# Reshaping a minibinder's interface with a GreA/GreB elongation factor

The starting design is a helical minibinder of 81 residues, modelled against a GreA/GreB family elongation factor from Hyphomicrobiales. Every structure and change in binding described here is a computed prediction rather than a measurement.

Target: MTNLHDQPSIVISSNDYDQLERLAVTRLRSNPSTARVLADELDRATILPREDMARKVVTMHSELTFRDDTTDQTRRMTLVYPGEQDIALGRISVLTPVGAALIGLSEGQSIGWRTPTGERRRLTVLKVHSQPRRRRRIQR

Starting design: SDAEIVAREDARLRDQAQRLLTEIYREMQRAYREGRMTASEVVREFRSRFDTIMIQKTPSYAGAVDAVGRRYLRRLEALEQ

Structure prediction before any mutation:
């Protein structure tokens, strides 16, 4: 469940938008609360071609650091599709309350969100890291 | 079906989360018994790692994981008494 009173503008690449829309529609019956939240966010999103996306925007497969403004904890996580989720590695599905809150935010933006147990919290995106599609070249 | 896929995914993720909580709990107990962490330190660290696991859940299975984590947390909090 998202914060109905504080809806920041979000930016989604056209490639991500197509996949996210299909996901939201497919999951409306099996995971309706989070799928509806994601669908509502997609309806409000600014959609840009991939080449126009700023590097500081949270996209699918972004690794990011965010702060939970309620608990003051920072966390480094990777935003993924549901089949790719892994709790030990911090790979969070976009079809979770926190994942839906993060998609499309820019560094410095904050949003209200609810935890899976219903607690209201806020988070702030601190850093969007490069997604390691290939390893950085090393001397060896 | 989608419902069967979601149920299987939920079961896998619930089981992974519960195993992680047990591993973390055992790590905290060991650190306390070996004198590497105080009672307050293990409670704070467990609470932080427990919360990190919980925020990654969907509502559909979060309650079961929450119950396991709270049980471990109460045991560690007892060390502070």
């Amino acid at each position: 469940m998202t914060n109905l009173h504080d809806q920041p503008s979000i930016v989604i690449s056209s490639n991500d938008y197509d996949q996210l829309e299909r996901l939201a529609v497919t999951r409306l019956r099996s995971n309706p609360s989070t799928a509806r939240v994601l669908a509502d966010e997609l309806d409000r999103a600014t959609i840009l071609p991939r080449e126009d996306m700023a590097r500081k925007v949270v996209t699918m497969h972004s690794e990011l650091t965010f702060r939970d403004d309620t608990t003051d904890q920072t966390r480094r996580m990777t935003l993924v599709y549901p089949g790719e989720q892994d709790i030990a590695l911090g790979r969070i599905s976009v079809l979770t309350p926190v994942g839906a809150a993060l998609i499309g935010l820019s560094e410095g933006q904050s949003i209200g969100w609810r935890t899976p147990t219903g607690e209201r919290r806020r988070l702030t995106v601190l850093k969007v890291h490069s997604q390691p599609r290939r390893r950085r070249r090393i001397q060896r | 079906s989608d419902a069967e896929i979601v149920a299987r995914e939920d079961a896998r993720l619930r089981d992974q989360a519960q195993r992680l909580l047990t591993e973390i709990y055992r790590e905290m107990q060991r650190a306390y018994r070996e004198g590497r962490m105080t009672a307050s330190e293990v409670v704070r660290e467990f609470r932080s790692r427990f919360d990190t696991i919980m925020i990654q859940k969907t509502p559909s299975y979060a309650g079961a994981v929450d119950a396991v984590g709270r049980r471990y947390l109460r045991r560690l909090e007892a060390l502070e008494q």

The binder's first helix runs from target residues R27 and S30 to the target's Q85–A88 stretch, where several binder side chains gather around I87. The second helix lies against the target's strands, placing binder D51 between arginines and binder I55 on a largely hydrophobic patch. The following loop and the third helix meet the target around P116.

## D51W

Swapping binder D51 for tryptophan is predicted to impair binding severely. The aspartate, on the second helix, forms salt bridges with target R75 and R121, despite the like charge of target D68 nearby. With tryptophan, the binder cannot be placed reliably, probably because a bulky neutral ring cannot replace that charge pairing.

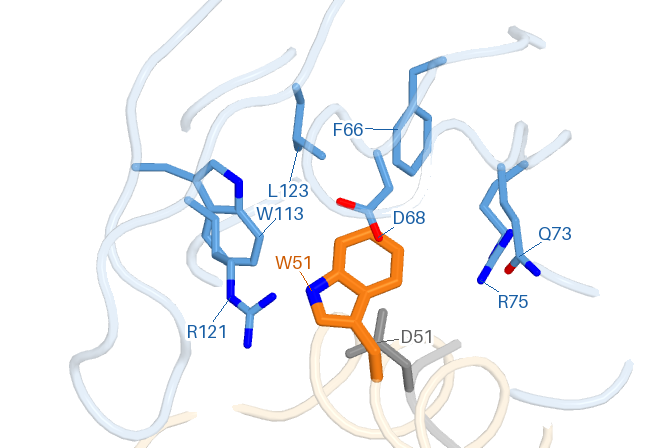
D51W is shown with the old side chain in gray, the new one in orange and target residues, including D68, R75 and R121, in blue. Here and below, any dashes link polar atoms that lie close in one sampled model; the text follows the consensus of the predictions, so the two can differ.

## V6L

Predicted affinity falls with V6L. Early in the first helix, valine rests against target R27 and S30, whereas leucine touches only R27. Both are hydrophobic, so the difference likely lies in shape: valine branches closer to the backbone.

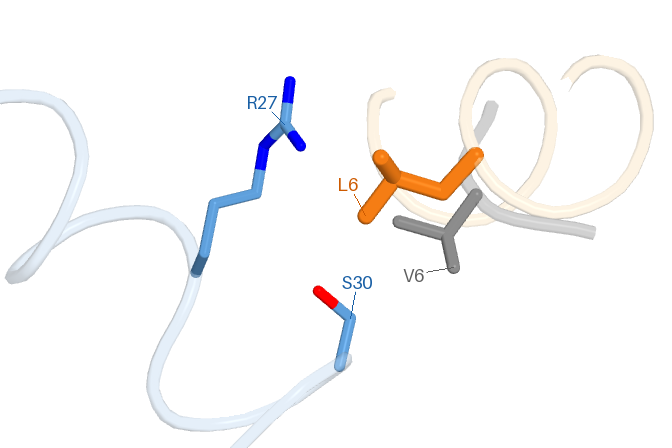
V6L appears beside target R27 and S30.

## I55P

The I55P design is far less likely to bind, by the model. Isoleucine nestles against target F66, R75, M77 and W113, while the proline design finds no dependable placement. Proline lacks the backbone NH needed for helical hydrogen bonding, so it may distort the second helix as well as vacate the patch.

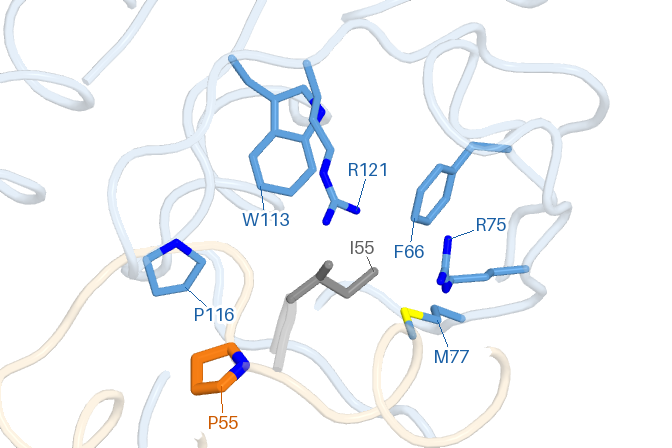
The I55P design is laid onto the earlier design's pose, near target F66, M77 and W113.

## L20H

For L20H, the predicted effect is negative. Leucine on the first helix covers target I87 and A88, but the more polar histidine makes no lasting contact. Binder V6, R12 and L13 also lose contacts, suggesting that this leucine helps seat the whole helix.

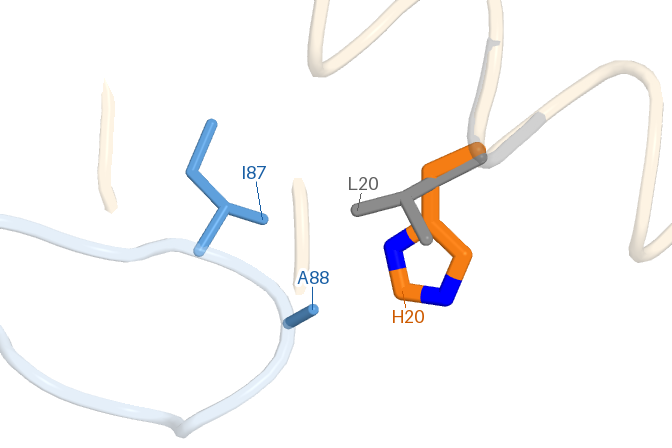
L20H is drawn with target I87 and A88.

## Q56M

Q56M leaves predicted affinity about the same. At the end of the second helix, glutamine lies against target M77, I87 and I92 and hydrogen-bonds to the I87 backbone. Methionine gives up that bond, keeps the packing and the backbone hydrogen bond to target Q85, and reaches target G90. The gain may offset the loss, and the swap is not kept.

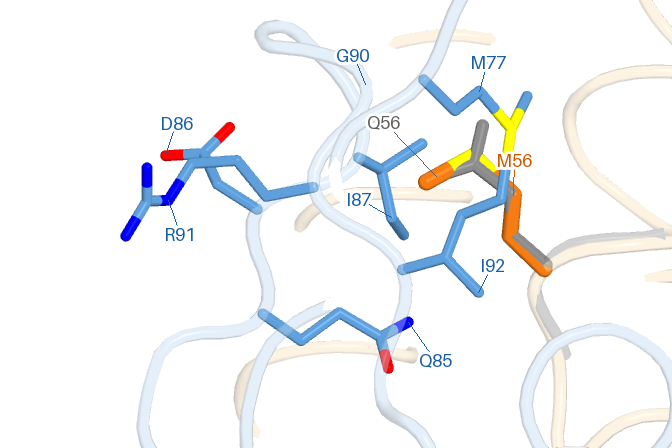
Q56M sits among target M77, I87, G90 and I92.

## Q56E

With Q56E, predicted affinity falls sharply. Glutamate is nearly the same shape as glutamine, yet no convincing complex emerges. A likely reason is the cost of burying a charge among the target's hydrophobic M77, I87 and I92, a cost that neither glutamine nor methionine pays.

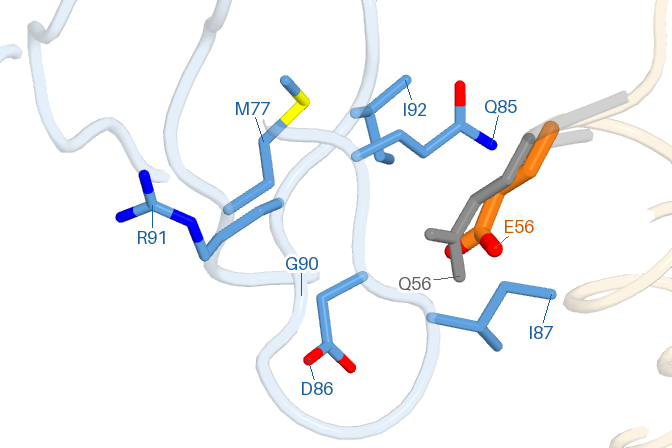
Q56E is shown with target M77, D86, I87 and I92.

## L20Y

L20Y is predicted to impair binding. Tyrosine retains leucine's contact with target I87 but misses A88, and I87 loses both its packing with binder L13 and its hydrogen bond with binder Q56. Together with the histidine result, this suggests that flat, partly polar rings fit here less well than leucine.

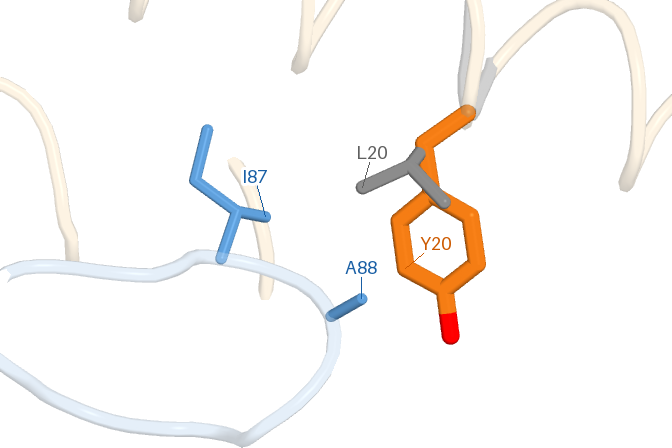
L20Y appears next to target I87 and A88.

## A17Y

The predicted effect of A17Y is strongly negative. This first-helix alanine only grazes target I87, and with tyrosine the binder's position becomes uncertain. A lightly touching residue does not necessarily have spare room around it, and the large ring may crowd the interface.

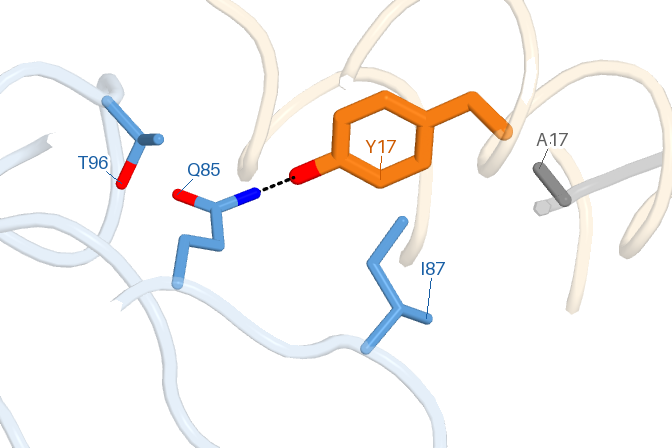
A17Y is drawn near target Q85, I87 and T96.

## R12L

By the model, R12L makes the design less likely to bind. Arginine reaches from the first helix to hydrogen-bond with the backbone of target Q85. Leucine is shorter, has no side-chain donor and makes no consistent contact, which plausibly explains the decline.

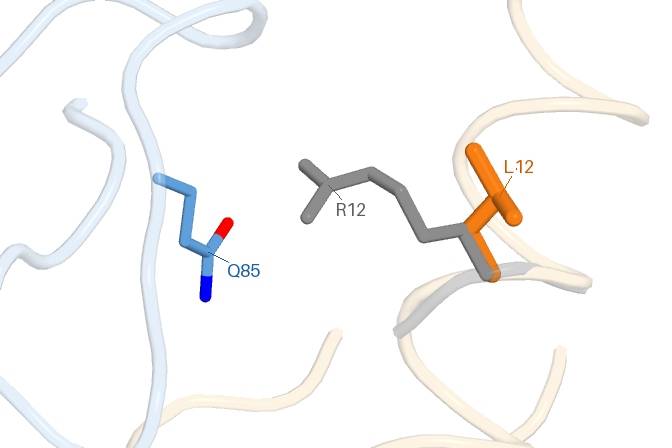
R12L is shown beside target Q85.

## Q56S

Predicted affinity falls when binder Q56 becomes serine. Of glutamine's contacts, only the one with target I92 survives, and binder R12 and Q16 lose their hydrogen bonds to the target's Q85–I87 stretch. Taken together, the swaps at position 56 point to a need for a side chain that is both long and uncharged.

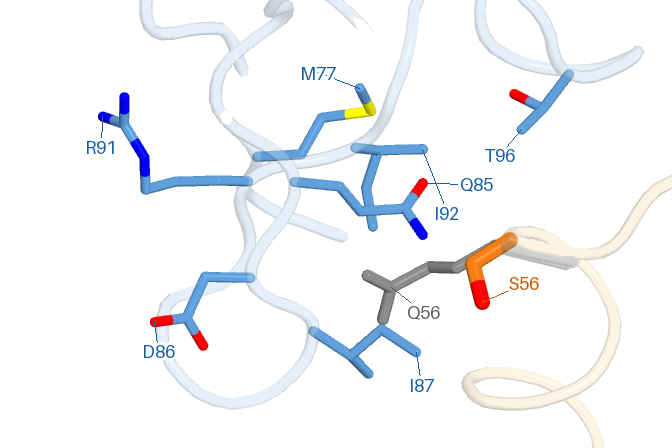
Q56S appears with target M77, Q85, I87 and I92.

## L13Y

L13Y has a negative predicted effect. Leucine on the first helix touches target Q85 and I87, while tyrosine keeps only Q85. Binder K57 picks up contact with I87, but binder R12 and Q16 lose hydrogen bonds to the target backbone, and binder L20 parts from target A88. The rigid ring may be nudging the helix out of place.

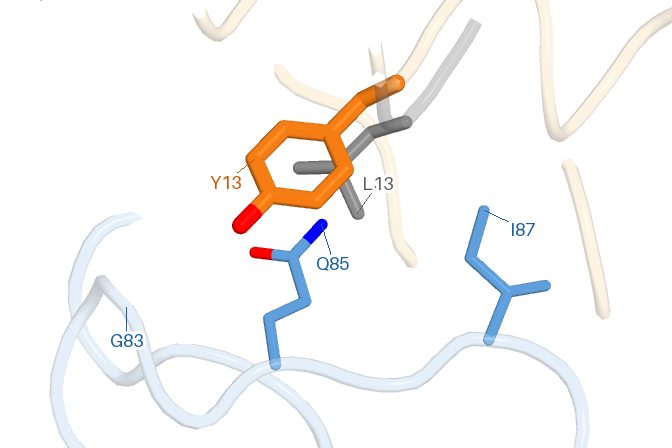
L13Y is drawn with target G83, Q85 and I87.

## I55L

The swap I55L is predicted to impair binding. Leucine stays against target R75 and W113 but loses F66 and M77, and binder Q56 no longer bonds to the backbone of target I87. Since leucine and isoleucine are isomers, the patch appears sensitive to where the side chain branches.

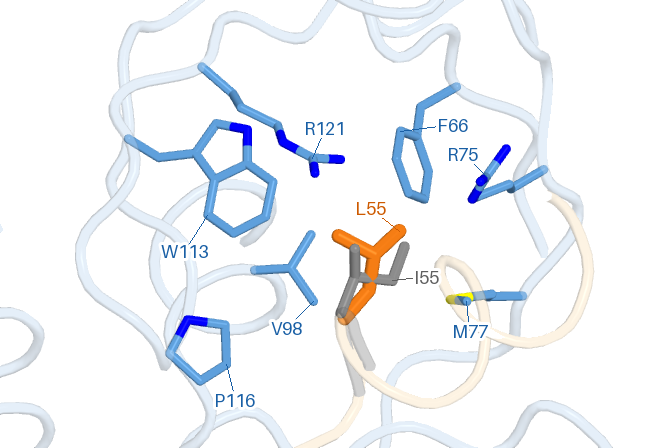
I55L sits near target F66, R75, M77 and W113.

## I55Y

With I55Y, the design is much less likely to bind, by the model. Isoleucine's fit against the target's strands gives way to an uncertain arrangement, perhaps because tyrosine is too large for the patch. The starting design remains the best design so far.

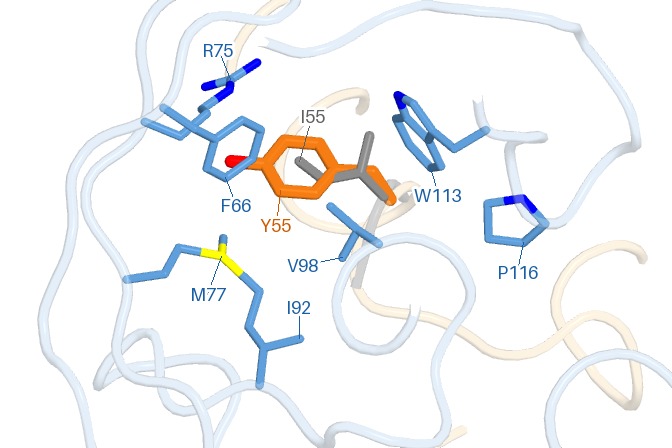
I55Y is shown among target F66, M77, I92 and W113.

## K57E

Predicted affinity rises sharply with K57E. In the loop after the second helix, lysine and glutamate both lean on target P116, so the contacts do not explain the gain. One possibility is that removing a positive charge eases the approach to this arginine-rich target. This becomes the best design so far.

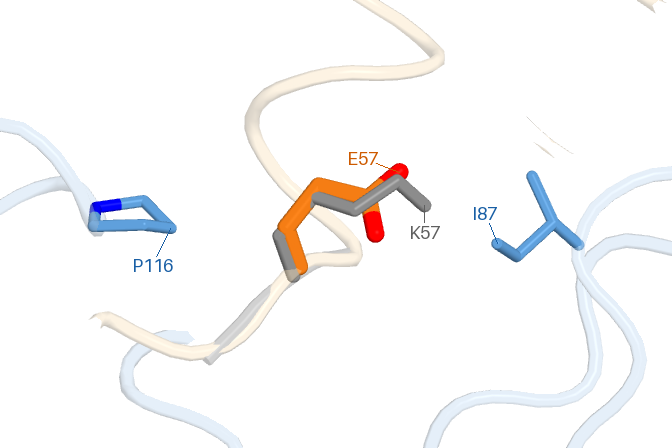
K57E appears beside target I87 and P116.

## L13M

Added to the K57E design, L13M is predicted to improve binding. Methionine touches target Q85 and I87 just as leucine does, and binder Q56 loses its hydrogen bond to the I87 backbone, so the contacts offer no clear cause. A flexible, unbranched chain may settle here more easily than leucine or tyrosine. The swap is carried forward.

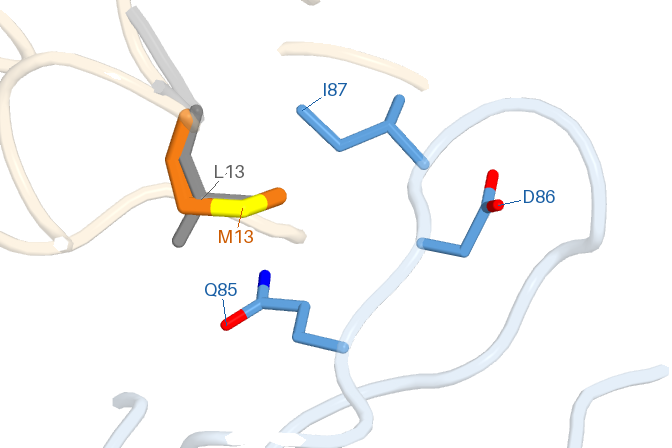
L13M is drawn with target Q85, D86 and I87.

## E57L

On the L13M+K57E design, E57L has a positive predicted effect. Leucine keeps glutamate's contact with target P116 and also reaches target I87, plausibly a better match for these nonpolar surfaces. This suggests that glutamate's earlier gain owes more to losing lysine than to adding a negative charge. Leucine is kept.

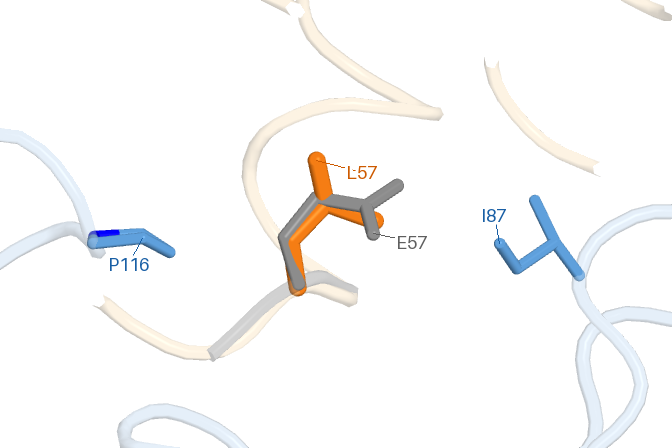
E57L is shown with target I87 and P116.

## The L13M+K57L design

The best design overall carries L13M+K57L relative to the start. Its predicted affinity is far higher, and its interface is modelled with confidence. Binder Q56 again bonds to the backbone of target I87, and binder D66 now touches target T117, although binder I55 no longer reaches target M77.

Final design: SDAEIVAREDARMRDQAQRLLTEIYREMQRAYREGRMTASEVVREFRSRFDTIMIQLTPSYAGAVDAVGRRYLRRLEALEQ

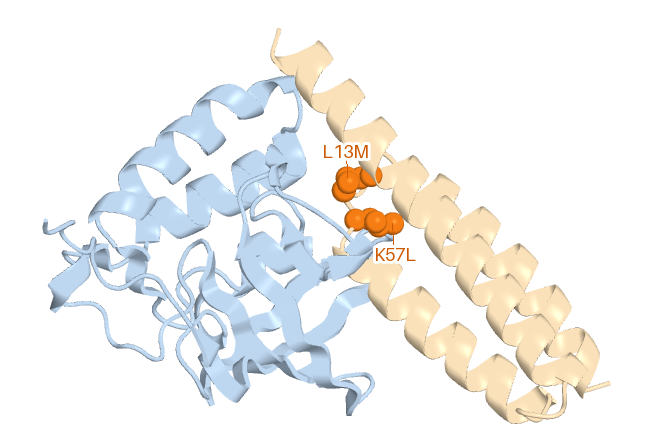
The whole final complex shows the target in pale blue and the binder in pale orange, with the L13M+K57L side chains as orange spheres.

## What this target wants from a binder

The predictions favor surrounding target I87 with nonaromatic, hydrophobic side chains: binder M13, L20, I53 and L57, the last also reaching target P116. Against the target's strands, they favor isoleucine at binder position 55, a long neutral residue such as glutamine or methionine at 56, and aspartate at 51 to pair with target R75 and R121. Along the first helix, they favor keeping valine at 6, a hydrogen-bonding arginine at 12 and a small alanine at 17.

The choices to avoid, by the model, are bulky rings at binder positions 13, 17, 20, 51 and 55, proline or leucine at 55, a short or negatively charged side chain at 56, and lysine at 57.